# Side-chain swaps in a nanobody against DNA gyrase subunit A

The starting design was a 116-residue nanobody modelled against a largely helical segment of DNA gyrase subunit A from Microbacterium. Its framework lay along the target's N-terminus, and its three CDR loops reached across the neighbouring helices. All structures and binding effects described here came from computation, not experiment.

Target sequence: MTADRKNLLTRREIVAAYVAVLDRLDEFVQICATTQGGRDQVRAAVQDAFGLTEIPSEAVLTMQMHRLSPPERQKVRDELAALDAEIERNGY

Starting nanobody: EVQLVESGGGLVQAGGSLGLSCSASGLSFDDFFMGWYRQAPGKQREFVARITSDGSTDYADTVKGRFTISRDNAKNTVYLQMNSLKPEDTAVYYCSSLNFFLDEYWGQGTLVTVSS

The predicted pose of the binder on its target:
């Protein structure tokens, strides 16, 4: 697999996970606040609840709080749409 | 400022082994996976291996079972152990990282030449 294809698909996975978490924010916060154990247990619980692979599950745990604002949420959605268009244009 | 520096490249005979290192500076370790890519002359750069911050690994099919990626967080260093080397493994090997803000960083590369 070319580096360009691998990186584009990985970026898409991460941004899609941000959208999914931001769309179900109350659920994400509840999982983080109530899961017993450490970071690995929280990541696994988030991964299971949102159907994520490992890399995007790591990414959502490091998401900055300012990304919760409506303009920032819209930027994340716009980025996902742009990535999907680029993927389609390149036939991935 | 992020800087990735590869080392360990050289000439090796087919069937031999070689270890590469990538020293990272200016990185926040909570934000990454790190990876190795390679580019043979006249070809596109291709994925070789990557490792997440918690140690999960992913390999290109062409190197599975022969190459091993690992990391040492205390040293900010990522390694690529290459065994059973073939002439088609000849390439410039690049260290790369992607942070959770989607910033992408590349090293300058180290040449690996595998002779028959």

Numbering is sequential along each chain and follows no antibody scheme. Framework residues Arg45 and Phe47 made backbone hydrogen bonds with target Ala3 and Met1. The binder's Phe33, Arg50 and Thr52 gathered around target Ile55, while its Asp54 formed a salt bridge with target Arg43 amid several acidic side chains. In CDR3, Phe100 rested on target Glu58, Ala59 and Thr62, Phe101 on target Gln64, and Leu102 on target Arg11 and Ile14.

## CDR1 and CDR3 against the target helices

The first mutant, Phe32 to Leu in CDR1, was predicted to bind far better and became the working design. Phenylalanine had made no lasting contact, whereas leucine packed against target Glu58 and Ala59, suggesting that the smaller, flexible side chain fitted this helix surface more easily. Elsewhere, binder Leu102 reached target Tyr18, and binder Ser53 lost its hydrogen bond to target Glu58.

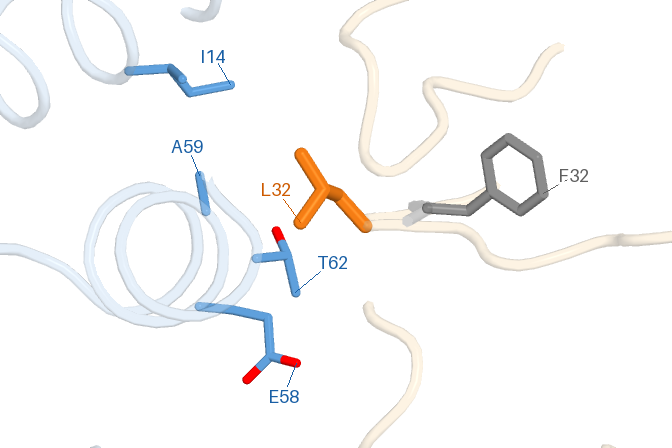
Phe32 to Leu beside target Glu58 and Ala59, with the old side chain gray, the new one orange and target residues blue. The close-ups each come from a single predicted structure, whose polar contacts are dashed; the text follows the consensus of the predictions, so the two can differ.

Swapping Phe100 to Tyr, Phe101 to His and Leu102 to Ile was predicted to destabilize the complex greatly. The original residues had covered target Thr62, Gln64, Arg11, Ile14 and Tyr18. The mutant could not be placed reliably, so the loss could not be traced to a particular contact.

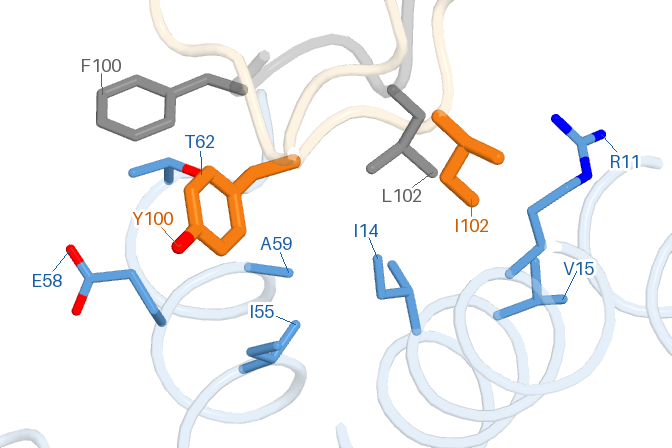
Leu102 to Ile and Phe100 to Tyr, with target Arg11, Ile14 and Thr62.

## CDR2 and its surroundings

A mutant combining Arg50 to Phe, Ser56 to Arg and Leu98 to Asp was predicted to bind much worse. Phe50 lacked the old hydrogen bond to target Thr10. Arg56 and Asp98 formed salt bridges with target Glu54 and Arg11, respectively, but Arg56 also approached the positive charge of target Arg43. The nanobody shifted and its Leu32 lost its packing, changes that may have outweighed the new charge pairs.

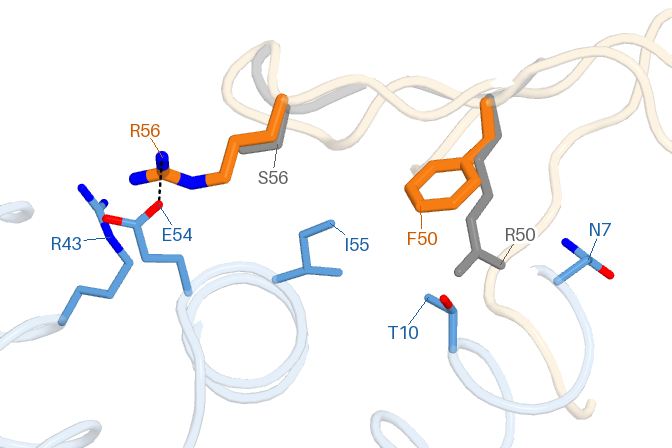
Arg50 to Phe and Ser56 to Arg near target Thr10, Arg43 and Glu54, with the old binder laid onto the new pose.

Thr52 to Ser, made alone, brought a large predicted destabilization. Both residues touched target Ile55, although serine has one methyl group fewer to offer it. Binder Leu102 also lost contact with target Tyr18, but these modest changes did not clearly explain so large an effect.

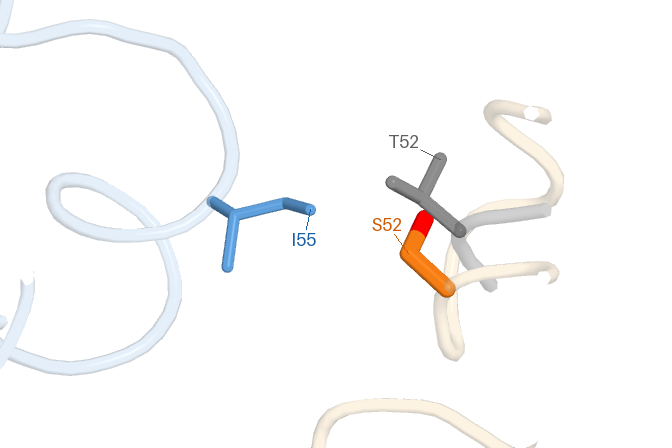
Thr52 to Ser next to target Ile55.

Together, Asp54 to Ala, Ser56 to Phe and Phe100 to Thr were predicted to stabilize the complex, and all three entered the working design. Ala54 removed a negative charge near target Glu54. Phe56 replaced a hydrogen bond to that glutamate with packing against it and target Arg43, whose long side chains can support a ring. Thr100 kept the contact with target Thr62 and added a backbone hydrogen bond to target Gln64. Any of these could have contributed.

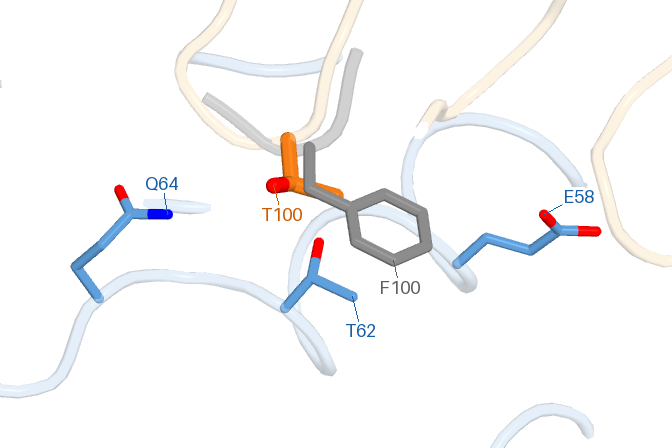
Phe100 to Thr among target Glu58, Thr62 and Gln64.

## CDR3 around target Gln64

The combination of Leu98 to Ser, Thr100 to Ala and Phe101 to Ile was predicted to bind far worse. Ser98 lost the leucine's faint contacts, and the nanobody settled in a different orientation. Ala100 and Ile101 left target Thr62 and Gln64 for the target helix bearing Arg11 and Tyr18, suggesting that the replaced residues had helped position the loop.

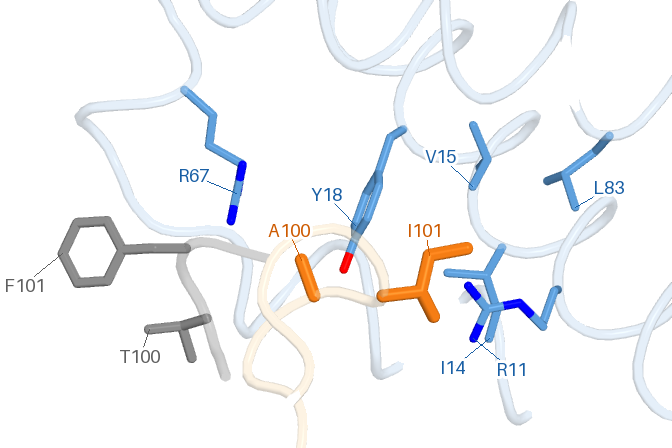
Thr100 to Ala and Phe101 to Ile near target Arg11, Ile14 and Tyr18, with the old binder laid onto the new pose.

Changing Ala54 to Ile, Phe101 to Tyr and Leu102 to Phe was predicted to destabilize the complex strongly. Ile54 packed against target Glu58, Tyr101 hydrogen-bonded to target Gln64, and Phe102 added packing with target Arg11 and Val15. However, binder Thr100 lost its backbone hydrogen bond to target Gln64. The bulkier residues may have strained the loop even as they touched more of the target.

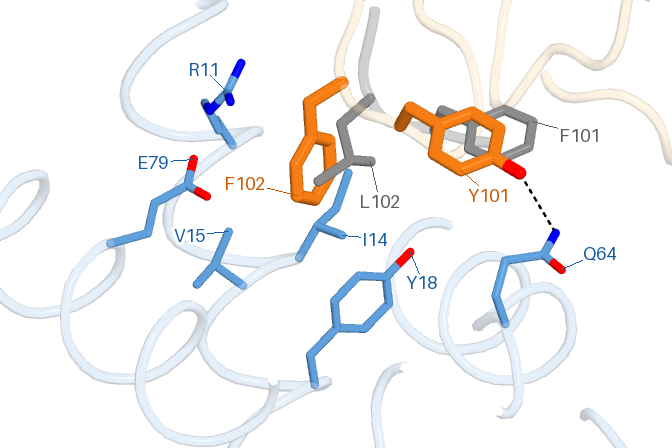
Leu102 to Phe and Phe101 to Tyr, with target Val15, Tyr18 and Gln64.

With the single swap Phe101 to Pro, predicted binding was much worse. The ring's contact with target Gln64 vanished, and proline met target Arg11 and Val15 in a rearranged complex. Proline also restricts the backbone, so either lost packing or an altered loop shape could have been responsible.

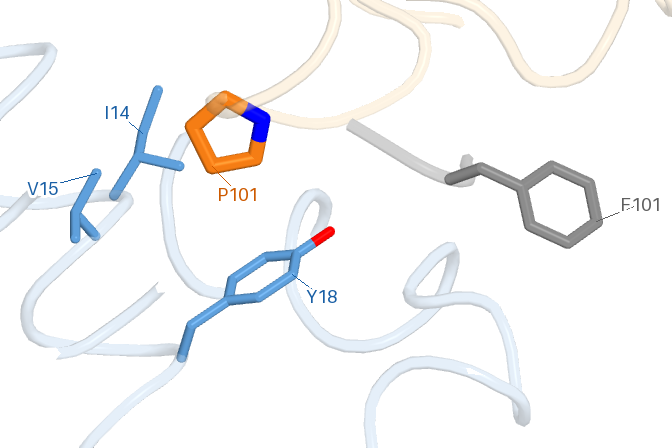
Phe101 to Pro near target Ile14, Val15 and Tyr18, with the old binder laid onto the new pose.

The mutant carrying Phe33 to Arg, Thr100 to Arg and Phe101 to Ser was predicted to bind far worse and gave no dependable structure. The old residues had packed against target Thr10, Ile55, Thr62 and Gln64. Removing two rings while adding two charges plausibly disrupted that packing.

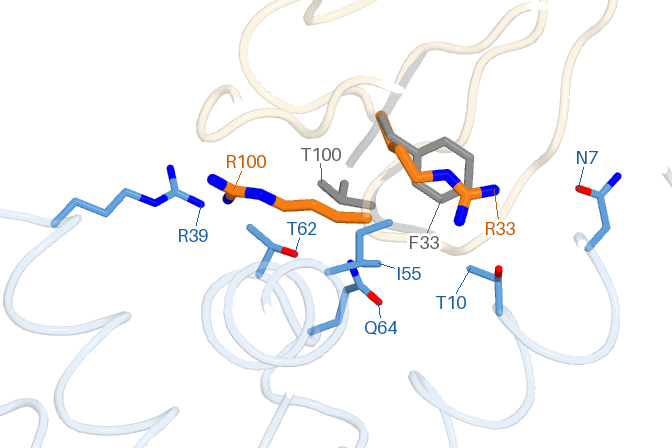
Thr100 to Arg and Phe33 to Arg laid onto the earlier pose, near target Thr10, Ile55 and Thr62.

## The patch around target Glu58

Phe33 to Leu, Thr52 to Ser and Ala54 to Leu gave a mutant predicted to bind better, which became the working design. Leu33 kept the contact with target Ile55 but gave up target Thr10. Ser52 left target Ile55 to hydrogen-bond with target Glu58, and binder Ser53 and Leu54 made backbone hydrogen bonds to the same residue. Leu54 also packed against target Arg39 and Glu58, where alanine had only grazed the latter. Because Ser52 had been unfavorable alone, its effect apparently depended on its neighbours.

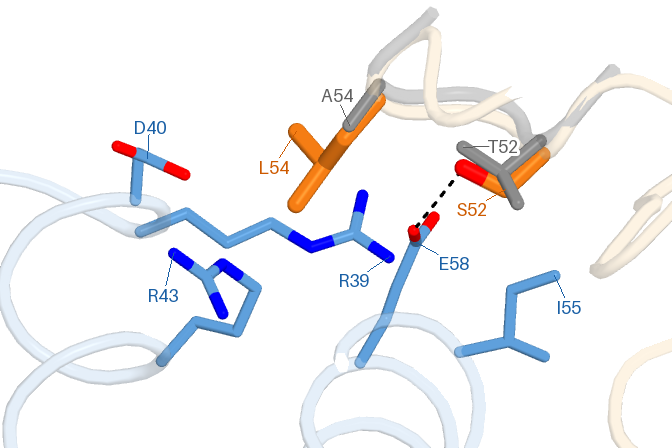
Ala54 to Leu and Thr52 to Ser around target Arg39, Ile55 and Glu58.

Phe56 to Tyr left predicted binding essentially unchanged and was not kept. The ring still lay against target Arg43 and Glu54, and tyrosine added hydrogen bonds to target Asp40 and Arg43. These may merely have replaced bonds to water.

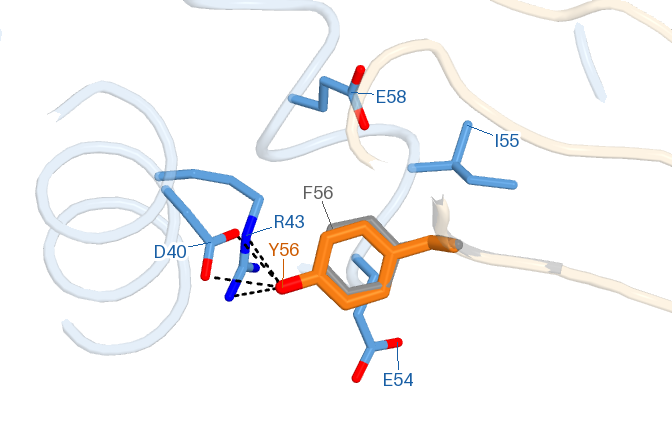
Phe56 to Tyr beside target Asp40, Arg43 and Glu54.

Swapping Leu32 to Ile, Leu54 to Val and Phe101 to Thr was predicted to destabilize the complex. Ile32 traded target Glu58 for Ile14, Val54 lost target Arg39 and the backbone bond to target Glu58, and Thr101 only brushed target Gln64. Binder Thr100 also lost its hydrogen bond there. These β-branched residues seemed less able to reach the surfaces their predecessors had covered.

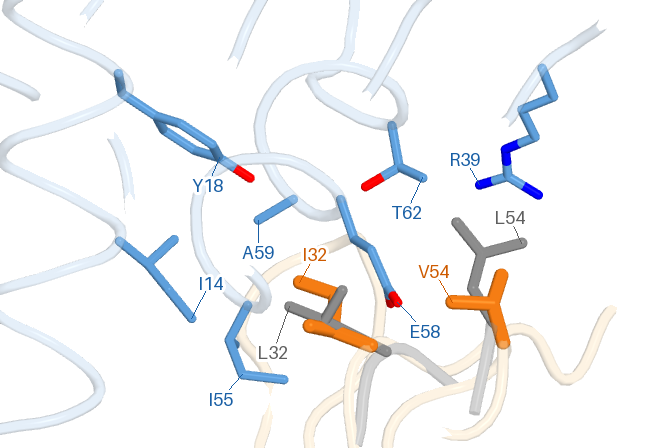
Leu32 to Ile and Leu54 to Val, with target Ile14, Arg39 and Glu58.

With Leu54 to Ala, Phe56 to Ser and Thr100 to Tyr, the nanobody was predicted to bind much worse. The smaller CDR2 residues no longer reached target Arg39 and Arg43. Tyr100 gave up the bond to target Gln64 and spread over target Ile14, Glu58, Ala59 and Thr62. Binder Leu32 lost its own contacts on that patch, suggesting competition for space.

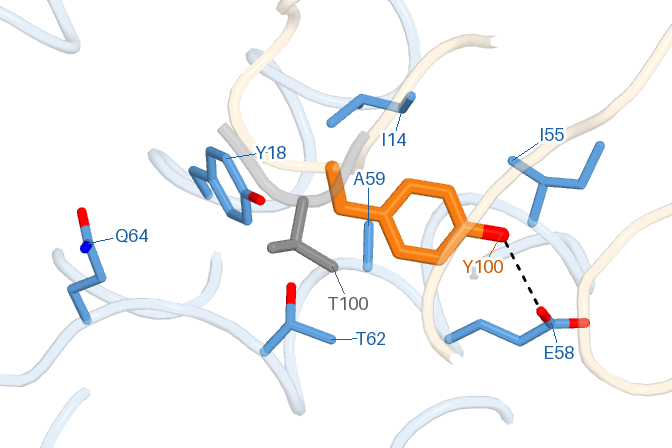
Thr100 to Tyr among target Ile14, Glu58, Ala59 and Thr62.

## The N-terminal helix and the adjoining surface

Leu33 to Gln, Leu98 to Val and Leu102 to Thr were jointly predicted to destabilize the complex severely. The leucines had presented nonpolar surface to target Ile55, Ile14 and Tyr18. Smaller or more polar residues probably suited these partners poorly, although no trustworthy pose emerged to confirm this.

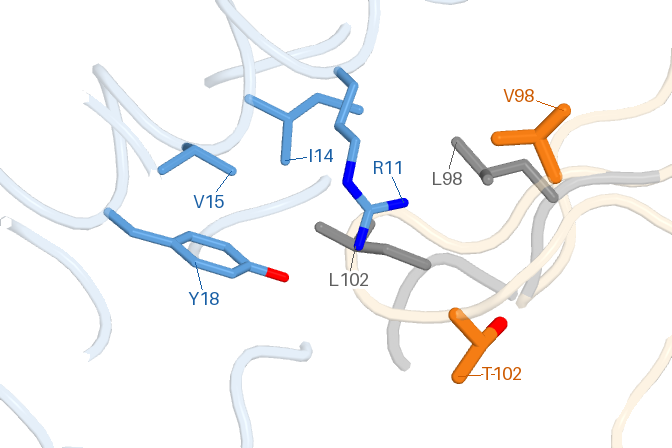
Leu102 to Thr and Leu98 to Val laid onto the earlier pose, near target Ile14 and Tyr18.

The charge reversal Arg50 to Asp was predicted to bind about equally well and was not adopted. Arginine had packed against target Ile55 and bonded to target Thr10 and Glu13, but lay near the like charge of target Lys6. Aspartate exchanged those contacts for a salt bridge with that lysine, apparently an even trade.

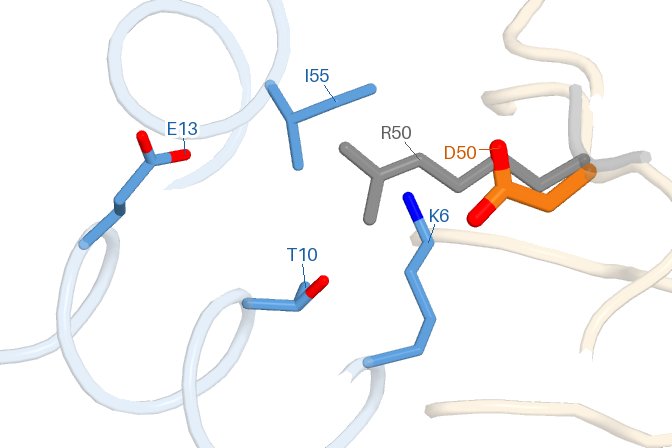
Arg50 to Asp with target Lys6, Thr10, Glu13 and Ile55.

A mutant with Asp31 to Ile, Leu32 to Phe and Phe56 to Ser was predicted to bind worse. Neither residue at position 31 engaged the target consistently. Phe32 now added contacts with target Ile14 and Ile55, while Ser56 replaced the ring's packing with a hydrogen bond to target Glu54. Both reversions undid parts of earlier gains, but their effects could not be separated.

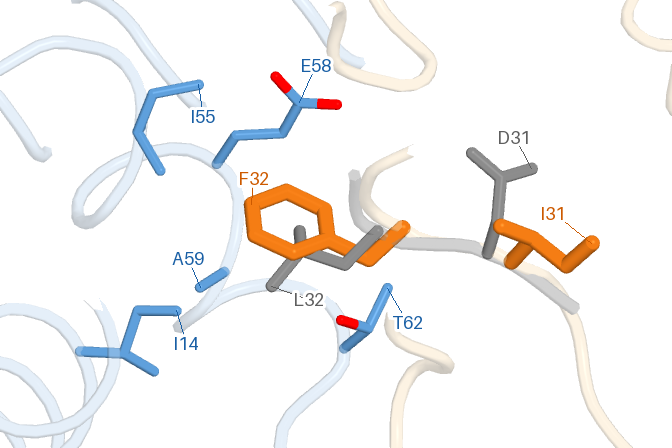
Leu32 to Phe and Asp31 to Ile, with target Ile14, Ile55, Glu58 and Ala59.

## The whole interface

The best design carried Leu32, Leu33, Ser52, Leu54, Phe56 and Thr100 in place of the original residues and was predicted to bind far better than the start.

Its sequence: EVQLVESGGGLVQAGGSLGLSCSASGLSFDDLLMGWYRQAPGKQREFVARISSLGFTDYADTVKGRFTISRDNAKNTVYLQMNSLKPEDTAVYYCSSLNTFLDEYWGQGTLVTVSS

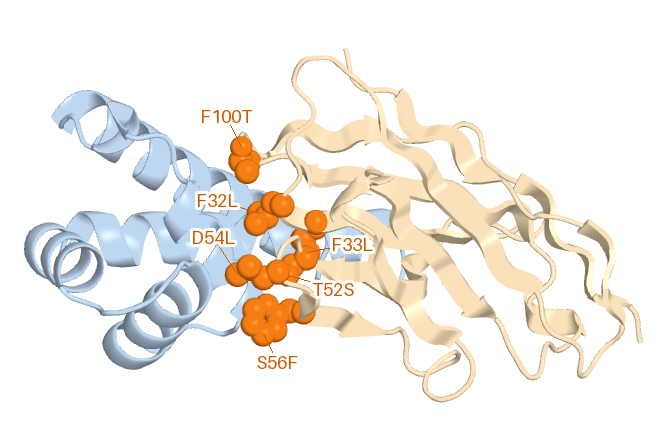
The whole final complex, with the target pale blue, the binder pale orange and side chains that differ from the start as orange spheres.

The predictions favored leucine at binder position 32 against target Glu58 and Ala59, the only gain isolated to one swap. In combinations, they favored Leu33 on target Ile55 and an uncharged CDR2 tip: Ser52 bonding to target Glu58, Leu54 reaching target Arg39, and a ring at 56, either Phe or Tyr, over target Arg43 and Glu54. Position 50 accepted Arg or Asp. CDR3 did best with Thr100 and Phe101 at target Thr62 and Gln64, and Leu102 on target Ile14 and Tyr18. The framework contacts with the target's N-terminus persisted but were never varied.

The predictions disfavored proline at 101, serine at 52 in the original CDR2, and every combination that replaced Leu98, Phe101 or Leu102. Extra salt bridges, hydrogen bonds or bulk were no guarantee of better predicted binding, particularly when they dislodged the binder's Leu32 or weakened CDR3's hold on target Gln64.